Nanobody variants against 2-isopropylmalate synthase

The target is the pyruvate carboxyltransferase domain of 2-isopropylmalate synthase from Xylella fastidiosa.

Target sequence: IRIFDTTLRDGEQSPGCSMPAQQKLVMARALDALGVDIIETGFPASSQSDYEAMTLIARELRRPTLAVLSRCLQADIETSARALESATKPRLHVFLSTSPLHREHKLRMSKEQVLESVHKHVSLSRTLIDDVEFSAEDATRTEEDFLIEVTRVAIAAGATTINLPDTVGFSTPEEIRNMFTRVIANVEGANKVIFSAHCHDDLGLAVANSLAAIEGGARQIECTINGIGERAGNCALEELTMVLKVRNAFYNIDTSIHTSRIV

Starting nanobody, numbered sequentially along the chain: QVQLVESGGALVQPGGSLRLSCAASGFTVRYYMISWYRQAPGKEREWVAAIIARFDVTSYEDSVKGRFTISRDDARNTVYLQMNSLKPEDTAVYYCARLVLENQIFTQYWGQGTQVTVSS

Structure prediction before any mutation:
């Protein structure tokens, strides 16, 4: 299983709370030392500071995959690809909202327009970087048949990882497991990509929901590290990896995390 | 509740050495990123060094690399900045800061600072 850490990206939501690029580098080095597989460093199109941090980190870290977040906009994707230029293992992570509430009130887009945007921007990303992740933002509130169709389009456009997040954090483990099971079963080419989960912790279920996603076929988990800070509102990397280690007889899944450094 | 108290700032001659201390209360330094920043008169506060003790990770701003060393004493819950080969350009108020990620927001908790002056 792949551990995808979002700590460096998550913290950039508040004015006046930006983290200097050098501090992001210290944190990135700690995540690398821990054995994290993918480090998401920021959102370069939204912040020059994130752009600079990505460039600095890319020159120093060679082992982990380095990812940046991008909207489904051509200019953002091109800026993100440029930020990744020095990375040994770059990933473009593009996202678009797929739920009816977000389609109607946030995007003002029809289902067809969402599918066209996904195809266009995943295809564009794939011309720039070989490792492309697509996130169907607000997946747990998206109609199942449409989520399947969006996933199929993203895979056909060249996505190598499909992330199905629980953006509001209200899902139960059974609902998450069923979502992954059903999407994977009904999408042609699903066996050629990695499915990823990103579960918010609003009800205290993020670790349980992430484990359920694994049971449903997810092989990447997006999480944050609590040991560098307080609780981040996402799946706790430390808790997830310790469950997988302690209950290995049940899950039979390993990670690259050096768990001796967690305790 | 969370407090960071810097000490050890002094007037020193160029080429001299000084050790700053950042004593922490209300949290355990081992589990957090602790940074040193400095602010020269008329300039913006700039990052100098950071440590995450749990992972044995340190990093330094280029102009201080090789001259400054950040370290910690877990028993005293204190972070240190050893400054060697001091130059007049190192003159500044030095602050220690604790970085926190809480509910997807980074927040810095600052100490009150300690004055370092390098002049002949």
């Amino acid at each position: 299983i792949r551990i995808f850490d979002t700590t460096l990206r998550d913290g950039e939501q508040s004015p006046g709370c930006s983290m200097p690029a050098q501090q992001k580098l210290v944190m990135a080095r700690a995540l690398d030392a821990l054995g994290v597989d993918i480090i998401e460093t920021g959102f370069p199109a939204s912040s020059q500071s994130d752009y600079e941090a990505m460039t600095l980190i890319a020159r120093e870290l060679r082992r982990p995959t380095l990812a940046v977040l991008s909207r489904c906009l051509q200019a953002d994707i091109e800026t993100s690809a440029r930020a990744l230029e020095s990375a040994t293992k770059p990933r473009l992570h593009v996202f678009l909202s797929t739920s009816p509430l977000h389609r109607e009130h946030k995007l003002r887009m029809s289902k067809e327009q969402v599918l066209e945007s996904v195809h266009k921007h995943v295809s564009l990303s794939r011309t720039l970087i070989d490792d492309v992740e697509f996130s169907a933002e607000d997946a747990t509130r998206t109609e199942e048949d449409f989520l399947i169709e969006v996933t199929r389009v993203a895979i056909a456009a060249g996505a190598t990882t499909i992330n199905l997040p629980d953006t509001v954090g209200f899902s139960t483990p059974e609902e998450i497991r069923n979502m992954f099971t059903r999407v994977i079963a009904n999408v042609e080419g699903a066996n050629k990509v990695i499915f990823s989960a990103h579960c918010h912790d609003d009800l205290g279920l993020a670790v349980a929901n992430s484990l359920a996603a694994i049971e449903g076929g997810a092989r990447q988990i997006e999480c944050t590290i609590n040991g560098i800070g307080e609780r981040a509102g996402n799946c706790a990397l430390e808790e997830l990896t310790m469950v997988l280690k302690v209950r290995n007889a049940f899950y039979n899944i390993d990670t690259s995390i050096h768990t001796s450094r967690i305790v | 509740q969370v407090q960071l108290v810097e000490s050890g700032g002094a007037l020193v001659q160029p080429g001299g050495s000084l050790r700053l201390s950042c004593a922490a209360s209300g949290f355990t330094v081992r589990y957090y990123m602790i940074s040193w920043y400095r602010q020269a008169p008329g300039k913006e506060r700039e990052w100098v060094a950071a440590i995450i003790a749990r992972f044995d990770v340190t990093s330094y701003e280029d102009s201080v690399k090789g001259r400054f060393t950040i370290s910690r004493d877990d028993a005293r819950n204190t972070v240190y900045l050893q400054m060697n080969s001091l130059k007049p350009e190192d003159t500044a108020v030095y602050y220690c800061a604790r970085l926190v990620l809480e509910n997807q927001i980074f927040t810095q908790y600052w100490g009150q600072g300690t004055q370092v002056t390098v002049s002949s």

All structures and outcomes here come from computation, and none has been measured experimentally.

Q: In the starting binder's CDR2, Arg54 hydrogen-bonds to the backbone of target Arg261 and Ile262, while Phe55 rests against target Ala30, Leu34, Ile225 and Arg261. After R54Y+F55D, is binding predicted to be more or less avid?

A: Far less avid, it seems, and no reliable bound structure emerges. A charged aspartate probably suits the largely nonpolar patch poorly, though losing the arginine may also matter. The starting design remains the incumbent, the best so far.

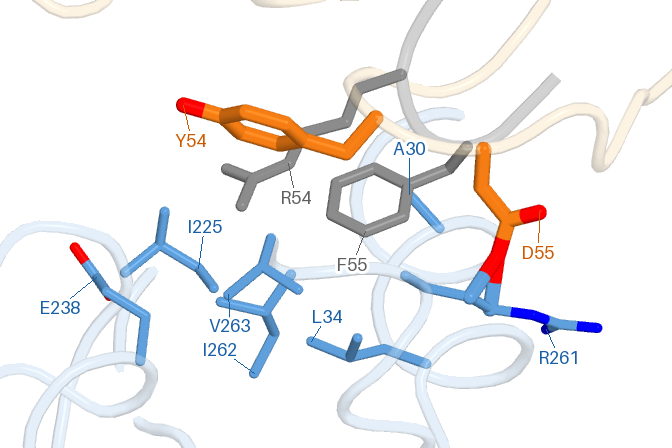
R54Y+F55D near target Ala30, Leu34, Arg261 and Ile262, with old side chains gray, new ones orange and target residues blue. The close-ups each come from a single predicted structure, whose polar contacts are dashed; the discussion ignores those that don't recur across predictions.

Q: Binder Ser59 touches target Val26 and hydrogen-bonds to Arg29. What does R54G+S59Y, which replaces it along with the backbone-binding Arg54, do to binding?

A: It is predicted to impair binding severely, leaving the new contacts uncertain. Glycine cannot supply arginine's side-chain hydrogen bonds, and tyrosine may crowd a site that fits serine. Either could be responsible.

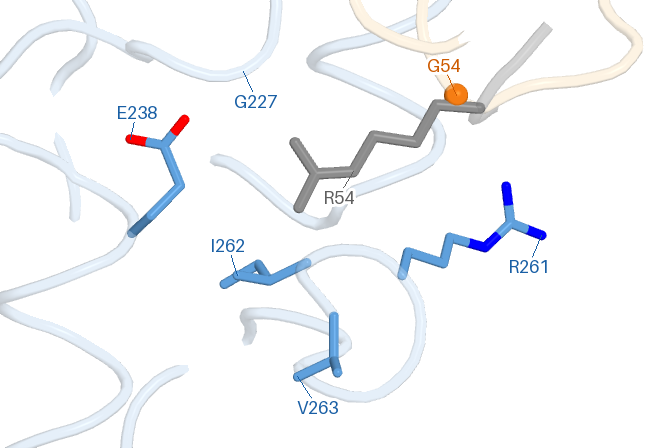
R54G laid onto the incumbent's pose, near target Glu238, Arg261 and Ile262.

Q: Gln108, in the binder's CDR3, hydrogen-bonds to target Gln23, and binder Phe55 covers the patch around target Leu34. Does F55E+Q108S damage binding?

A: It does; predicted binding suffers greatly, and the binder cannot be placed with confidence. Charge again replaces an aromatic ring, while serine may be too short to reach Gln23. The two effects cannot be separated.

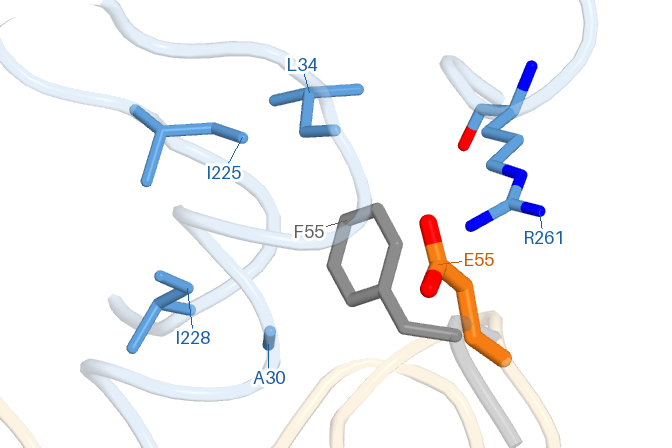
F55E with target Ala30, Leu34, Ile225, Ile228 and Arg261.

Q: Binder Gln104, in CDR3, pairs its backbone with that of target Ala232 and hydrogen-bonds to Asn234. Could you tell me whether Q104E tends to improve or spoil binding?

A: It tends to spoil it in the model, which offers no dependable structure. Glutamate has nearly the shape of glutamine, so the likely trouble is its negative charge near target Asp10, or the loss of the amide's hydrogen-bond donor.

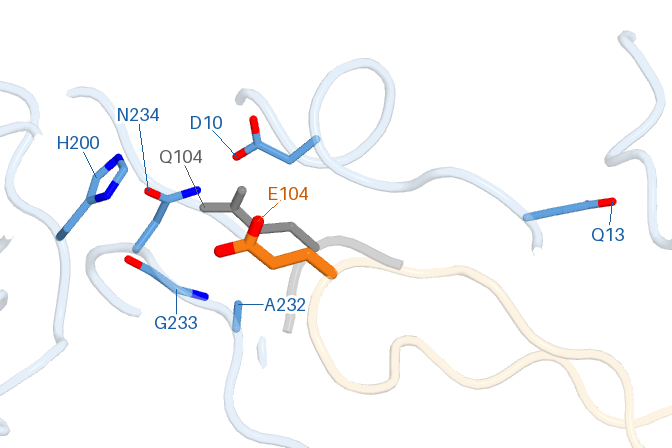
Q104E with target Asp10, Gln13, Ala232 and Asn234.

Q: Met33, in the binder's CDR1, lies against the target helix at Gln23, Val26 and Met27. May I ask whether M33S+Q104N, which also shortens the binder's partner for target Asn234, binds less or more avidly than the incumbent?

A: Much less avidly, by prediction, with no clear binding arrangement. Serine probably leaves the helix poorly covered, and the shorter asparagine may add to the loss.

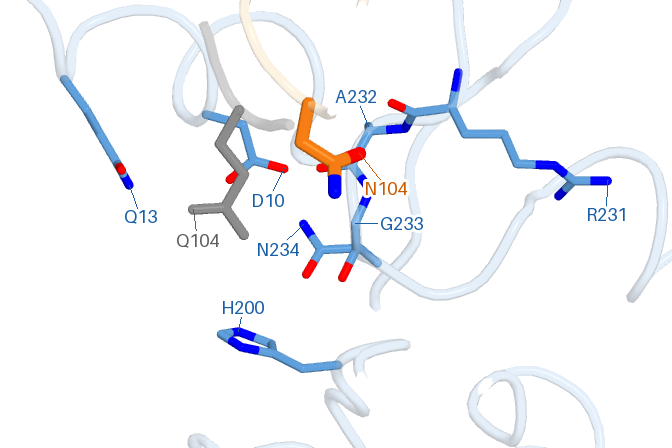
Q104N overlaid on the incumbent's pose, near target Asp10, Ala232 and Asn234.

Q: Binder Leu101, in CDR3, touches target Ala232 and shares a backbone hydrogen bond with Glu230. After L101F, does the binder hold the target more or less avidly?

A: Apparently neither; computed binding looks about the same. Phe101 meets target Thr7 and Thr224 and pairs its backbone with Ile228 and Glu230. Binder Gln104 and Phe106 gain backbone bonds to target Glu12, and Phe106 another to Ser14. The ring seems to fit, but these contacts bring no clear advantage, so the incumbent stays.

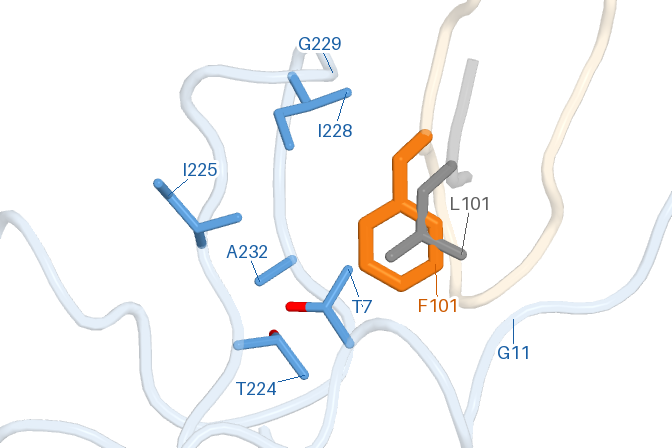
L101F with target Thr7, Gly11, Thr224, Ile228 and Ala232.

Q: Phe106, also in the binder's CDR3, nestles among target Thr7, Gly11, Met19 and Met27. What happens to binding with L101E+F106Y, which changes both this ring and the leucine beside target Ala232?

A: Modelled binding is badly impaired, and the contacts cannot be trusted. Both replacements put polar groups where nonpolar side chains sat, and burying such groups without partners may be costly.

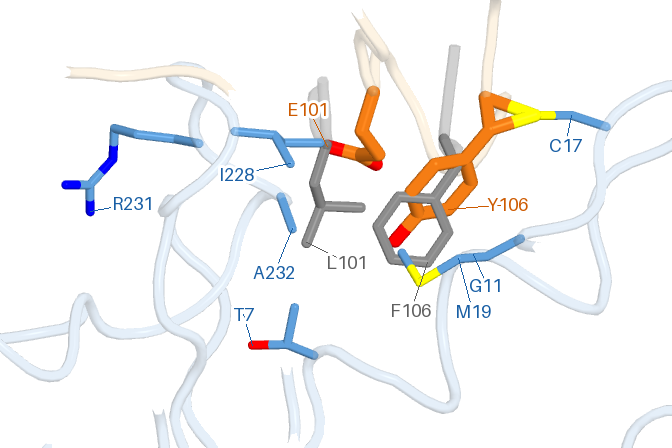
L101E+F106Y with target Thr7, Gly11, Met19 and Ala232.

Q: Binder Ala50, in CDR2, sits against target Val26. Is binding damaged by A50R+F106P, which also takes the ring away from target Met19 and Met27?

A: It is; binding is expected to suffer heavily, and no convincing complex forms in the model. Arginine may be too bulky for alanine's place, while proline may distort CDR3. Neither is tested alone.

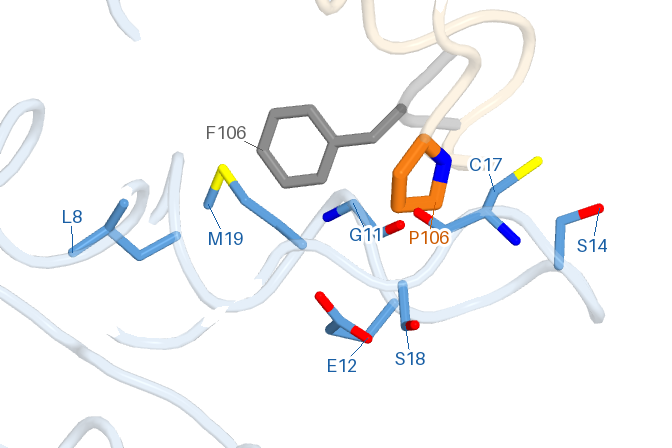
F106P placed on the incumbent's pose, near target Gly11, Ser14 and Met19.

Q: Binder Ser35, in CDR1, hydrogen-bonds to target Gln23. Would you say that S35E+F106Y, which also adds a hydroxyl to the ring beside target Met19, tends to improve or spoil binding?

A: It tends to spoil predicted binding, by a wide margin, and the binder's position is unresolved. Both mutants carrying Tyr106 fare badly, but each also introduces a glutamate, so the hydroxyl cannot be singled out.

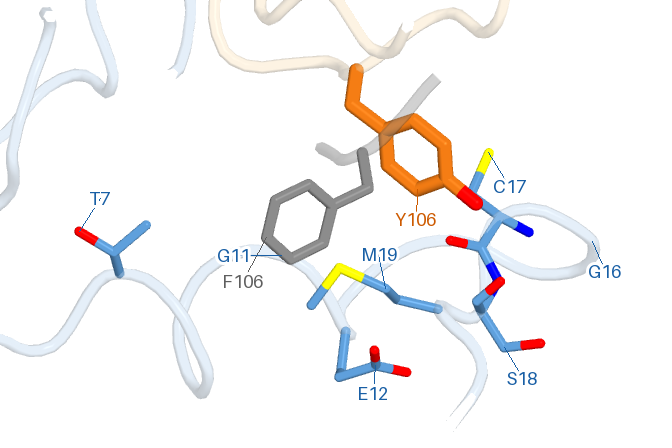
F106Y laid onto the incumbent's pose, near target Thr7, Gly11 and Met19.

Q: Return to binder Leu101, beside target Ala232. With L101E alone, does the mutant bind less or more avidly than the incumbent?

A: Far less avidly, the prediction says, again without a reliable structure. This replacement is enough for a large loss without F106Y. Since phenylalanine is tolerated here, the site probably accepts bulk more readily than negative charge.

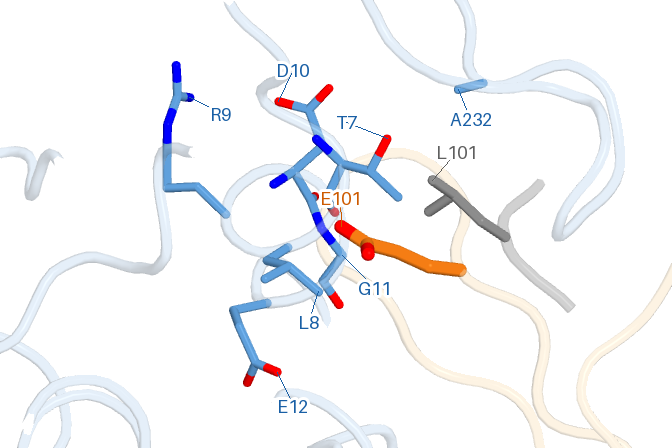
L101E overlaid on the incumbent's pose, near target Thr7, Asp10, Glu12 and Ala232.

Q: Binder Met33 covers target Gln23, Val26 and Met27, and binder Leu101 touches target Ala232. After M33V+L101I, which keeps both nonpolar, is binding more or less avid?

A: Less avid, it seems from the model, though the new contacts are uncertain. Valine and isoleucine both branch next to the backbone, so reach or shape may matter at one or both sites.

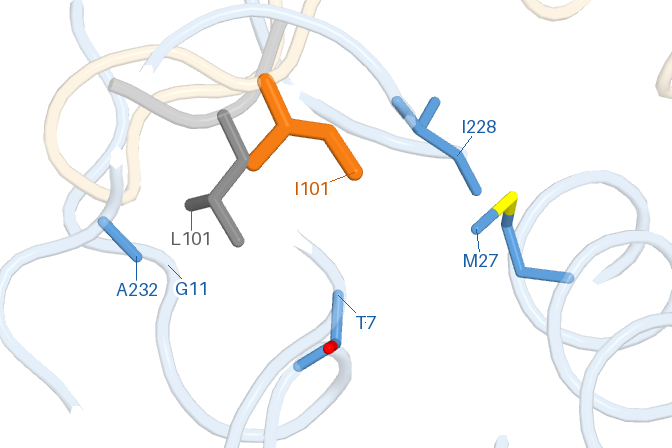
L101I with target Thr7, Gly11, Met27, Ile228 and Ala232.

Q: Binder Val57, in CDR2, leans on the target helix at Val26, Arg29 and Ala30. What does V57I+L101F, which also replaces the leucine at target Ala232, do to binding?

A: It enhances predicted binding, and this mutant becomes the incumbent. Ile57 touches target Arg29 and Ala30, while Phe101 contacts target Thr7, Gly11 and Thr224 and keeps the backbone bond to Glu230. Because L101F alone changes little, V57I appears to make the difference, at least alongside Phe101. The contacts do not show why.

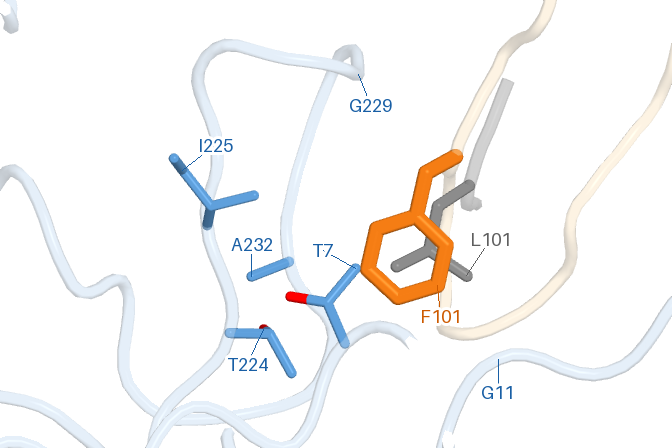
L101F with target Thr7, Gly11, Thr224 and Gly229.

Q: In this incumbent, CDR2 residue Thr58 makes no lasting contact with the target, and CDR3 residue Glu102 lies near the like-charged target Glu230. Does T58Y+E102D damage binding?

A: It doesn't; computed binding improves, and both replacements carry forward. Tyr58 only grazes target Arg29, whereas Asp102 rests against target Glu230 and hydrogen-bonds to the backbone of Arg231. Aspartate keeps the charge but may position it better, although a contribution from the tyrosine cannot be excluded.

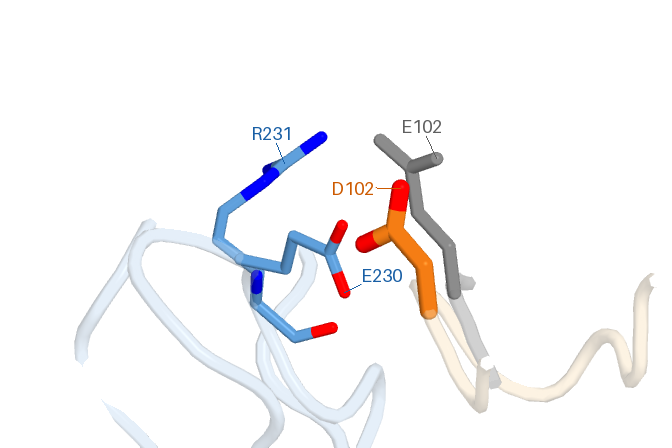
E102D with target Glu230 and Arg231.

Q: Binder Phe106 now contacts target Thr7, Gly11 and Met19, with its backbone bonded to Glu12 and Ser14. Could you say whether D102S+F106V, which also removes the aspartate bonded to target Arg231, tends to improve or spoil binding?

A: It is predicted to spoil it severely, with no trustworthy placement of the binder. Valine probably underfills the ring's space, and serine may lose the hydrogen bond.

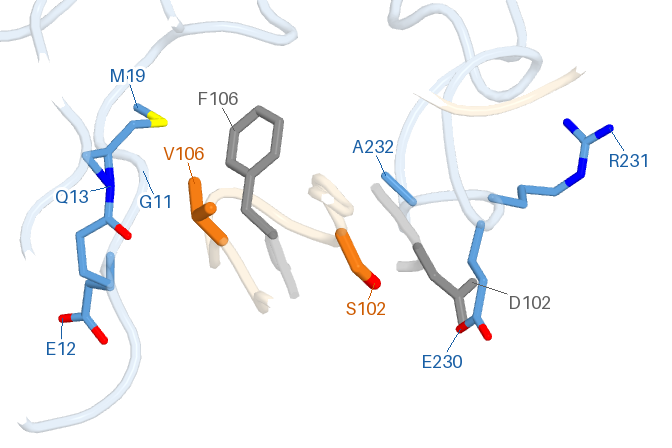
D102S+F106V with target Gly11, Met19, Glu230 and Arg231.

Q: In the incumbent's CDR3, Gln104 pairs its backbone with target Glu12 and touches Gly233, while Thr107 hydrogen-bonds to target Ser14. May I ask whether Q104G+T107I binds less or more avidly?

A: Less avidly, as modelled. The backbone of Gly104 bonds to target Ser14, but Ile107 finds no consistent partner. Losing threonine's hydroxyl, or loosening the loop with glycine, could explain the decline.

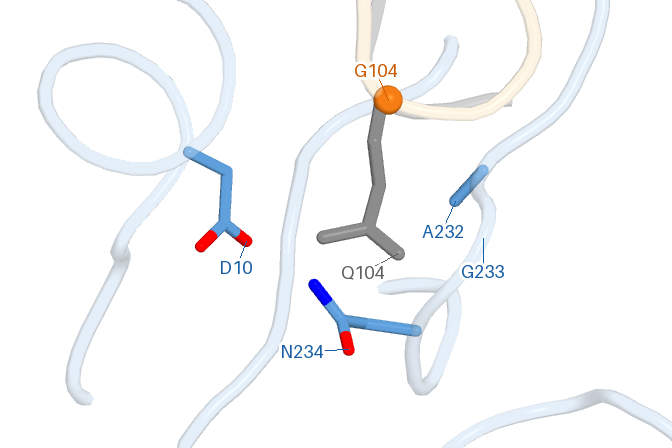
Q104G with target Asp10, Ala232, Gly233 and Asn234.

Q: Binder Phe55 lies against target Ala30, Leu34 and Arg261, and binder Phe106 against target Thr7, Gly11 and Met19. What does F55Y+F106E do to binding?

A: It greatly impairs predicted binding, and no credible bound structure results. Burying a charge at position 106 is a plausible cause, but the added hydroxyl at 55 may contribute.

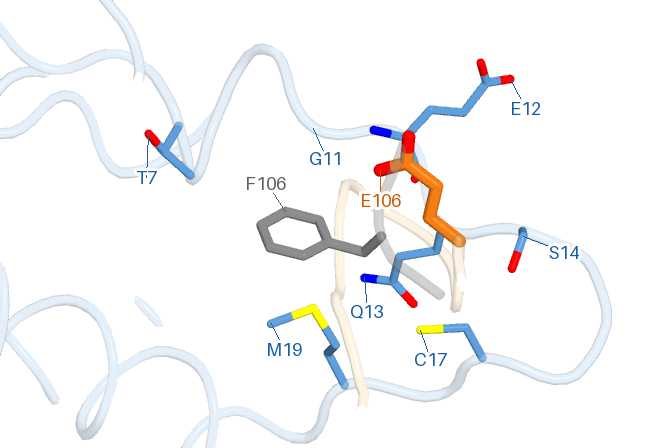
F106E placed on the incumbent's pose, near target Thr7, Gly11, Glu12 and Met19.

Q: Binder Ile52, in CDR2, touches target Val26. Does I52F damage binding?

A: It doesn't; modelled binding improves, and the replacement is kept. Phe52 retains Val26 and reaches target Ala30 and Ile228, while binder Arg54 settles against target Ile262. The larger ring probably fills nonpolar space between the helix and a neighbouring target loop.

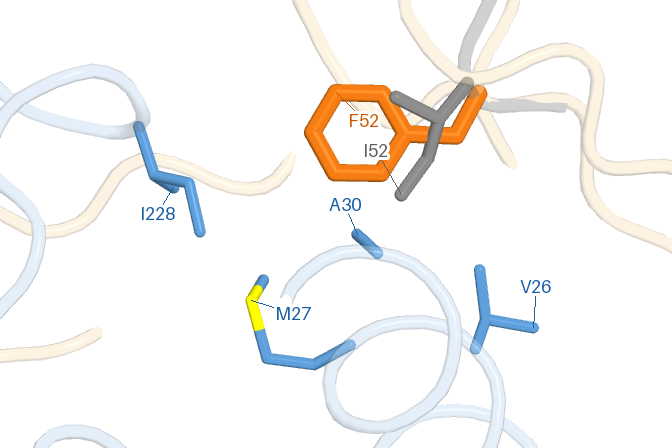
I52F with target Val26, Met27, Ala30 and Ile228.

The best design overall carries I52F+V57I+T58Y+L101F+E102D. Its predicted binding ranks far above that of the start, with moderate confidence in the modelled interface.

Final sequence: QVQLVESGGALVQPGGSLRLSCAASGFTVRYYMISWYRQAPGKEREWVAAIFARFDIYSYEDSVKGRFTISRDDARNTVYLQMNSLKPEDTAVYYCARLVFDNQIFTQYWGQGTQVTVSS

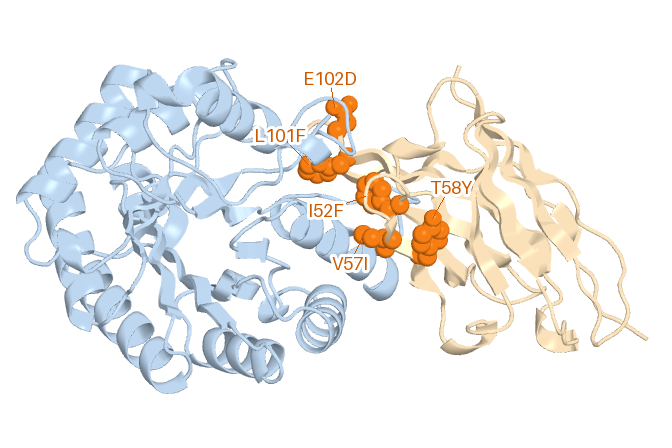
The whole final complex, with the target pale blue, the binder pale orange and side chains that differ from the start as orange spheres.

The predictions favor a binder that covers the target helix from Gln23 to Leu34 with nonpolar side chains: Met33, Phe52, Phe55 and Ile57. The clearest single gain comes from an aromatic ring at 52. Around this patch, binder Ser35, Tyr37 and Gln108 hydrogen-bond to target Gln23, and binder Arg54 holds the backbone of target Arg261 and Ile262.

In CDR3, they favor leucine or phenylalanine at 101 and phenylalanine at 106, near target Thr7 and Gly11, with glutamine at 104 and a backbone able to pair with the target loops around Glu12 and Arg231. Aspartate at 102 is favored in company with Tyr58.

They argue most directly against glutamate at binder positions 101 and 104. On the less certain evidence of paired replacements, they also discourage acidic residues at 35, 55 and 106, shorter side chains at 33, and giving up Arg54 or Phe106.